# Side-chain chemistry of a minibinder against a ChrR-like cupin

The site on this bacterial ChrR-like cupin domain-containing protein poses a mixed chemical problem. Its strands and loops place prolines and other nonpolar side chains beside acidic groups and exposed backbone. A binder has to cover the greasy surface without stranding polar atoms away from water or a partner.

Target sequence: MTHEPNHPNGTDHLPWAEVSPGFSLKLLRGEADGDTRALLLRLEPGTLVPRHRHEGEVHALNLAGHRKLLDTGEVVGPGGYVYEPAGNEDSWMAVGDEPVVVFVTVRGAMETLGADGGVAERSTTAGIAEYYRGVLARHGAGR

Starting binder, a helical miniprotein of 63 residues: PTREEIRAELKRLLAELMEAAKDYPQMDVYIAHIRKLIKDGEFKLARRSIQNYMRFLEKLKAQ

All structures are models, and every effect on binding is a computed estimate that no experiment has tested. Each step mutates the parent, the best binder so far, and is dropped unless it ranks higher.

## The Pro21 and Glu18 side of the target

Step 1 is p.Tyr30Phe + p.Lys59Glu. Binder Tyr30, on helix 2, rests against target Pro21, Leu48 and Pro50, while Lys59, on helix 3, forms a salt bridge with target Glu18. The prediction for the binder is that the pair makes it bind worse. Phe30 keeps the same neighbors, but Glu59 puts a negative charge near Glu18. Repulsion is a plausible cause, though the missing hydroxyl is not tested separately.

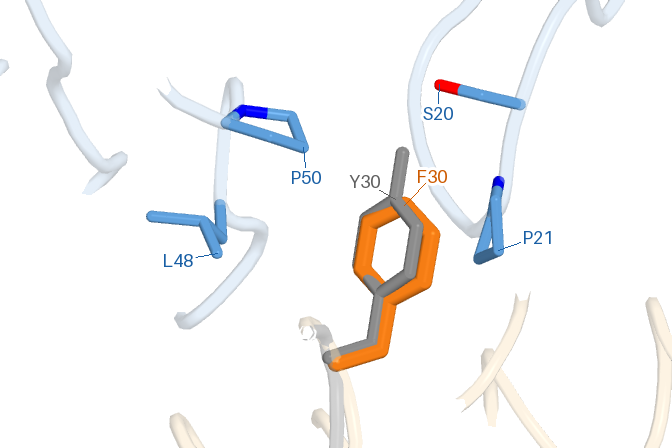
The p.Tyr30Phe site, with the old side chain gray, the new one orange, and target Ser20, Pro21, Leu48 and Pro50 blue. The close-ups each come from a single predicted structure, whose polar contacts are dashed; some don't hold up in repeat predictions, and the text doesn't count them.

Step 2 is p.Leu37Gly + p.Lys59Thr. Binder Leu37, on helix 2, grazes target Met93, and Lys59 pairs with target Glu18. From what the model says, the combination likely has little effect on binding. Neither new residue keeps a steady contact, but binder Arg55 takes up a salt bridge with Glu18, which may compensate.

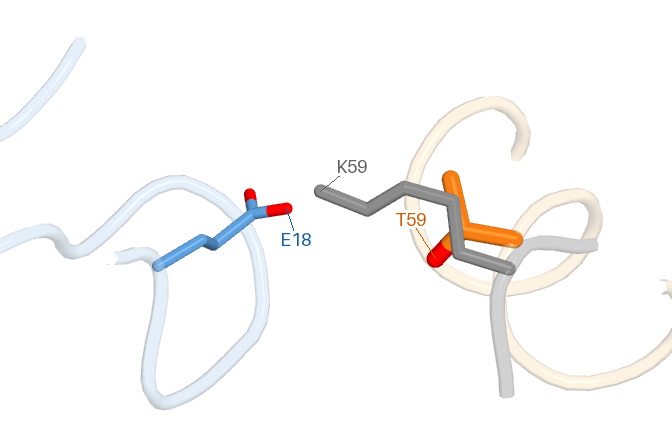
The p.Lys59Thr site beside target Glu18.

## Around the target's Pro45 and Asp97 loops

Step 3 is p.Arg48Tyr. Binder Arg48, on helix 3, lies against target Pro45 and engages target Asp97 through a salt bridge and a backbone hydrogen bond. In this variant, the binder's predicted hold is stronger, and it becomes the parent. Tyr48 still touches Pro45 and hydrogen-bonds to Asp97. An aromatic face may suit the proline ring while the hydroxyl satisfies the acid.

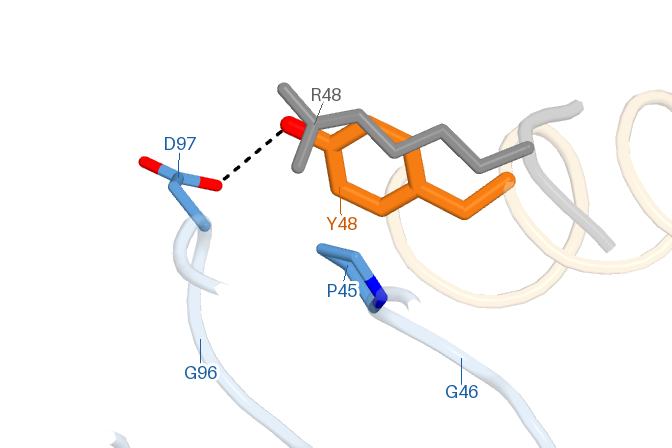
The p.Arg48Tyr site with target Pro45, Gly46, Gly96 and Asp97.

Step 4 is p.His33Tyr, on helix 2, where the histidine contacts target Leu48 and Met93. The mutation is predicted to make the binder bind far worse. Tyr33 keeps Leu48 but trades Met93 for target Leu70. Elsewhere, binder Met27 leaves target Pro21 and binder Phe56 leaves target Ser20, suggesting that the larger ring disturbs how the helices sit.

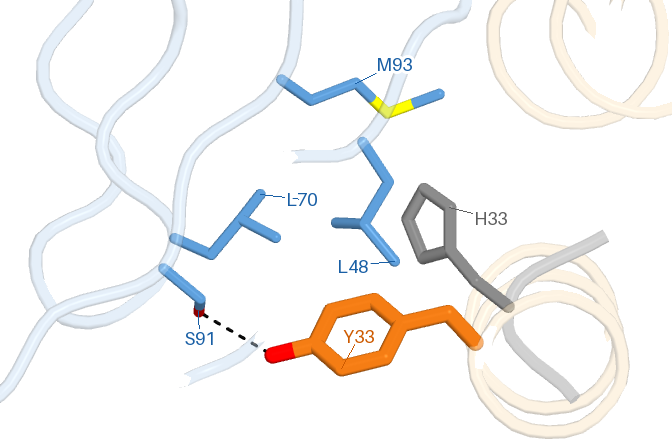
The p.His33Tyr site with target Leu48, Leu70 and Met93.

Step 5 is p.Asn52His. Binder Asn52, on helix 3, touches target Glu44 and hydrogen-bonds to the backbone of target Pro45. According to the model, this likely diminishes binding greatly. His52 instead meets target Gly46 and Thr47, hydrogen-bonding to the latter, while binder Met27, Leu37 and Leu45 lose packing contacts. The ring probably fits poorly where a small amide reaches the backbone.

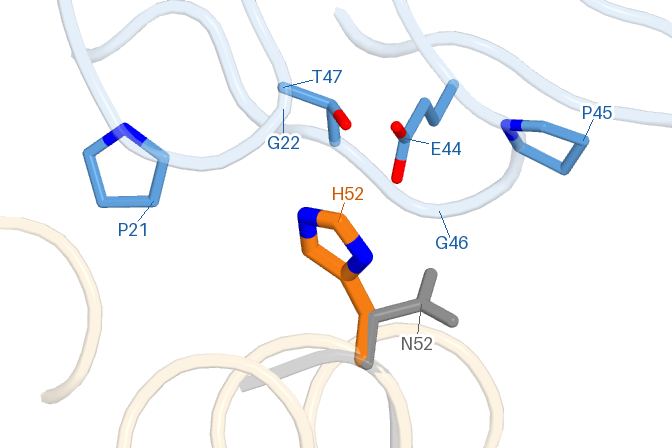
The p.Asn52His site, with the old binder laid onto the new pose, near target Glu44, Pro45, Gly46 and Thr47.

Step 6 is p.His33Ala + p.Tyr48Arg. Binder His33 covers target Leu48 and Met93, and binder Tyr48 spans target Pro45 and Asp97. In this variant, the modeled hold is weaker. Ala33 reaches only Leu48, while Arg48 touches Pro45, pairs with Asp97 and hydrogen-bonds to the backbone of target Gly96. The binder shifts: among other changes, its Glu42 gains a salt bridge to target Lys68 and its Lys44 loses the bridge to Asp97. Step 3 suggests that the arginine has a cost, leaving the alanine's share unclear.

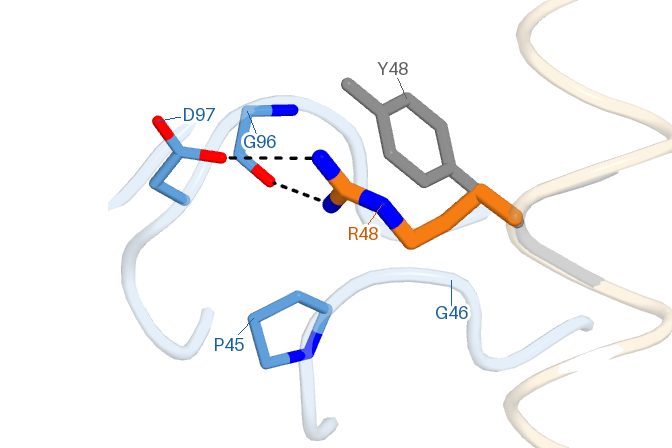
The p.Tyr48Arg site, with the old binder laid onto the new pose, near target Pro45, Gly96 and Asp97.

Step 7, p.Tyr48Trp, enlarges the binder ring that meets target Pro45 and Asp97. The computed result is a binder that binds far worse. Trp48 lies against target Pro45, Gly96 and Asp97 but makes no hydrogen bond. It may crowd the acid without giving it a partner.

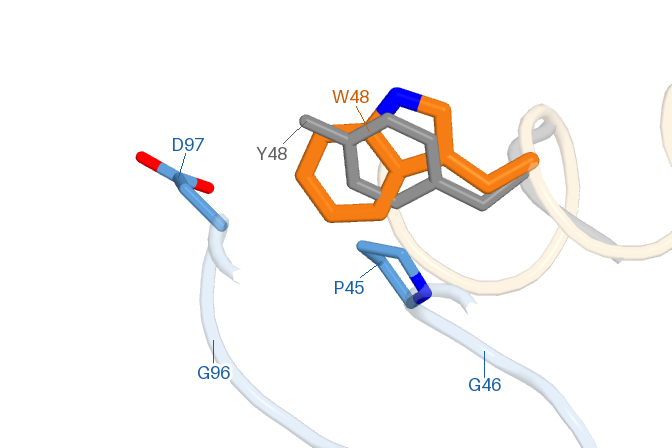
The p.Tyr48Trp site with target Pro45, Gly96 and Asp97.

Step 8, p.Tyr48Phe, removes only the hydroxyl from the tyrosine that contacts target Pro45 and Asp97. The model indicates that this likely diminishes binding. Phe48 keeps Pro45 alone. Nearby contacts rearrange, with binder His33 gaining a hydrogen bond to the target backbone and binder Asn52 losing its own. Together with step 7, this suggests that the ring needs its polar link to Asp97.

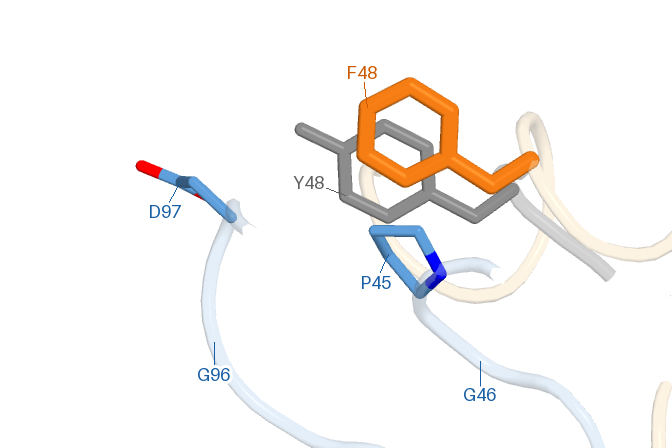
The p.Tyr48Phe site with target Pro45, Gly46 and Asp97.

## The nonpolar surfaces at target Pro21, Met93 and Pro50

Step 9 is p.Phe56Ala. Binder Phe56, on helix 3, lies across target Glu18, Ser20 and Pro21. In this variant, the predicted hold is far weaker. Ala56 reaches only Pro21, and binder Met27 loses that proline. A methyl group seems too small to cover the strand.

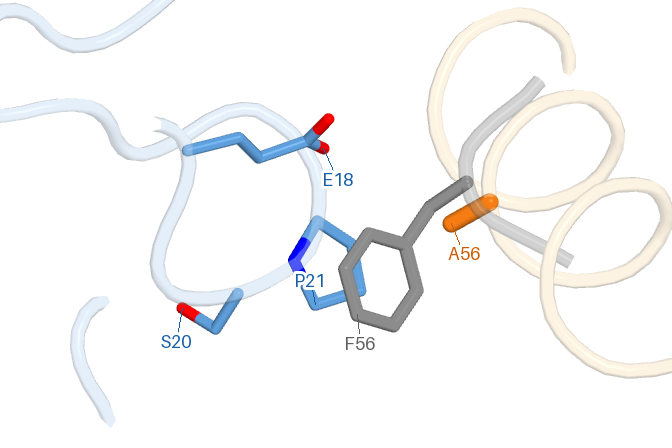
The p.Phe56Ala site with target Glu18, Ser20 and Pro21.

Step 10, p.Tyr30Ile, replaces the binder ring set among target Pro21, Leu48 and Pro50. The mutation is expected to make the binder bind far worse. The model cannot place this variant reliably, so no contacts explain the result. Since Phe30 keeps the packing in step 1, a flat ring may fit where a short, branched chain does not.

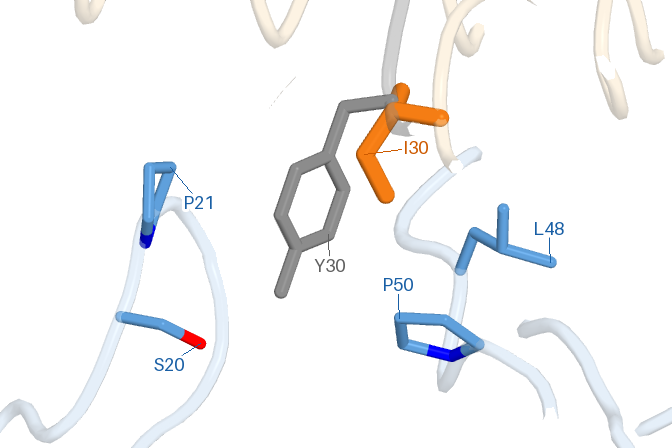
The p.Tyr30Ile site with target Pro21, Leu48 and Pro50.

Step 11 is p.Leu13Met + p.Leu45Met. Binder Leu13, on helix 1, has no lasting target contact, while Leu45, on helix 3, touches target Gly46, Met93 and Val95. From what the model says, the pair likely enhances binding, and both mutations enter the parent. Met13 stays off the interface, and Met45 contacts target Met93, Val95 and Gly96. Its flexible chain may follow this surface more closely, but neither mutation is tested alone.

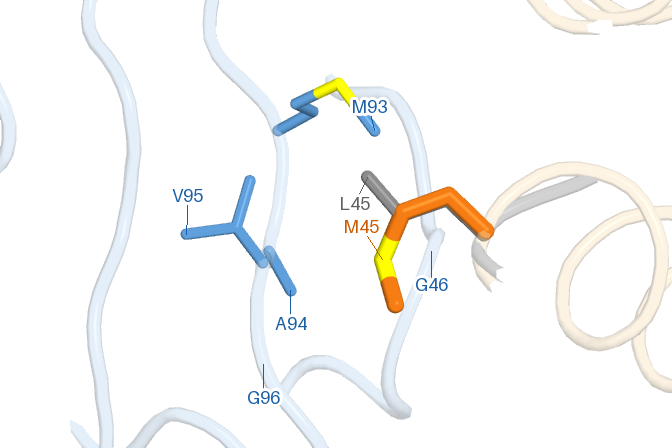
The p.Leu45Met site with target Gly46, Met93, Val95 and Gly96.

Step 12 is p.Phe56Asn + p.Lys59Thr. Binder Phe56 covers target Glu18, Ser20 and Pro21, and binder Lys59 pairs with Glu18. In this variant, the computed hold is far weaker. Asn56 touches only Pro21, and Thr59 has no steady partner. Binder Met45 also loses target Met93, and binder Asn52 moves its hydrogen bond from target Pro45 to Thr47. Steps 2 and 9 point to the missing ring as the likelier cause.

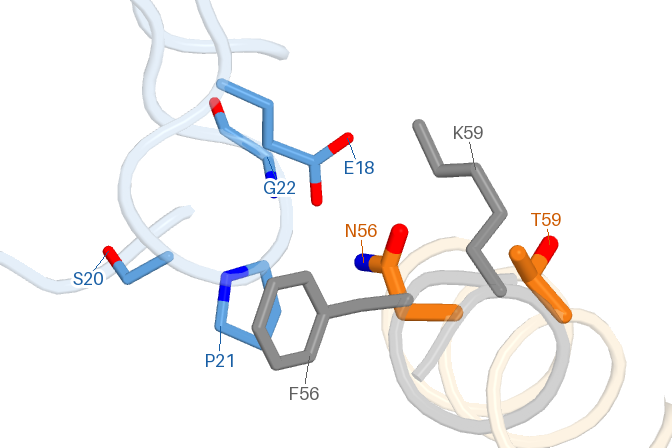
The p.Phe56Asn + p.Lys59Thr sites with target Glu18, Ser20, Pro21 and Gly22.

Step 13, p.His33Arg, changes the binder histidine resting on target Leu48 and Met93. The prediction is that it makes the binder bind far worse. Arg33 keeps only Leu48, and binder Met45 also loses Met93. A long, charged chain probably suits this nonpolar patch less well than a compact ring.

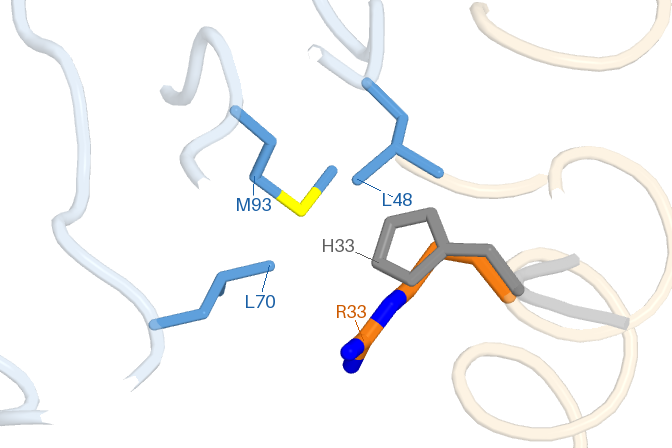
The p.His33Arg site with target Leu48, Leu70 and Met93.

Step 14 is p.Tyr53Val. Binder Tyr53, on helix 3, touches target Pro21 and hydrogen-bonds to the backbone of target Leu48. By the model's estimate, the mutation likely enhances binding, and it joins the parent. Val53 keeps only Pro21, and binder Ser49 loses its hydrogen bond to target Gly46. However, binder Asn52 now touches target Gly22 and hydrogen-bonds to target Thr47, while binder Phe56 extends onto target Val19. Less bulk may let these neighbors settle closer.

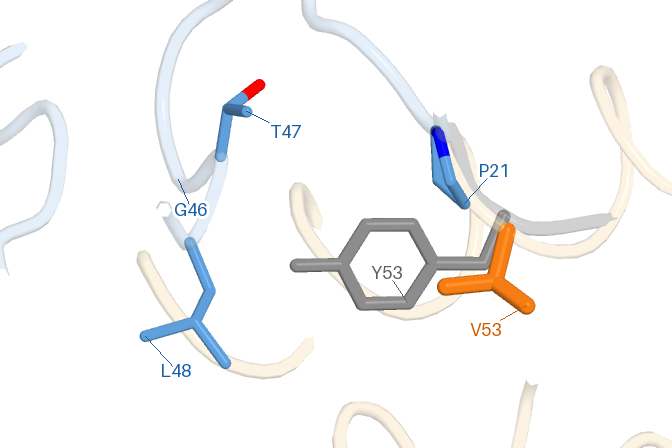
The p.Tyr53Val site with target Pro21, Gly46, Thr47 and Leu48.

Step 15 is p.Phe56Val, where the binder ring now spans target Glu18 through Pro21. In this variant, the modeled hold is far weaker. Val56 retains only Pro21. Binder Asn52 gains that proline and binder Arg55 pairs with Glu18, but apparently neither replaces the lost coverage. Being nonpolar seems insufficient here without the ring's reach.

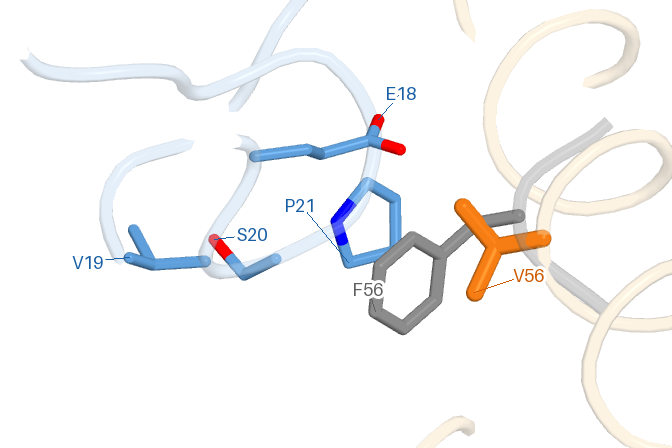
The p.Phe56Val site with target Glu18, Val19, Ser20 and Pro21.

Step 16 is p.Val29Gln, on helix 2, where the valine leans on target Pro50. The binder is predicted to bind about the same, so the parent stays. Gln29 keeps Pro50 and adds a hydrogen bond to the backbone of target Leu113. That bond may only repay the cost of ordering the side chain and displacing water.

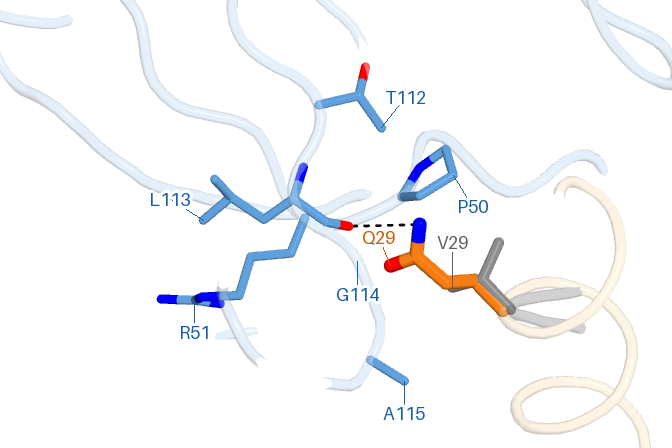
The p.Val29Gln site with target Pro50 and Leu113.

## The whole interface

The best-ranked design carries p.Leu13Met + p.Leu45Met + p.Arg48Tyr + p.Tyr53Val. It is predicted to bind far better than the start, and its interface is modeled with confidence.

Final sequence: PTREEIRAELKRMLAELMEAAKDYPQMDVYIAHIRKLIKDGEFKMARYSIQNVMRFLEKLKAQ

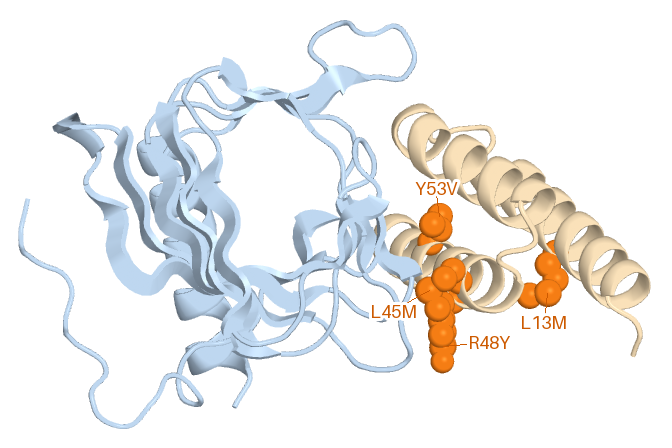
The final complex, with the target pale blue, the binder pale orange, and side chains that differ from the start as orange spheres.

The predictions favor aromatic rings against the target's prolines. Binder Phe56 covers the strand leading into target Pro21, and binder Tyr30 sits among target Pro21, Leu48 and Pro50. Binder Tyr48 combines packing against target Pro45 with a hydrogen bond to target Asp97. Between these rings, the models prefer compact binder residues: His33 on target Leu48 and Met93, Asn52 at the loop backbone, and Val53 beside Pro21. Binder Met45 is favored near target Met93 and Val95, though only tested together with binder Met13.

Binder Lys44 and Lys59 complement target Asp97 and Glu18, although Arg55 appears able to stand in for Lys59, and binder position 29 accepts valine or glutamine. The predictions argue against smaller, nonaromatic residues at binder positions 30 and 56, bulkier ones at 33 and 52, rings at 48 that make no hydrogen bond to Asp97, and probably an acid facing Glu18.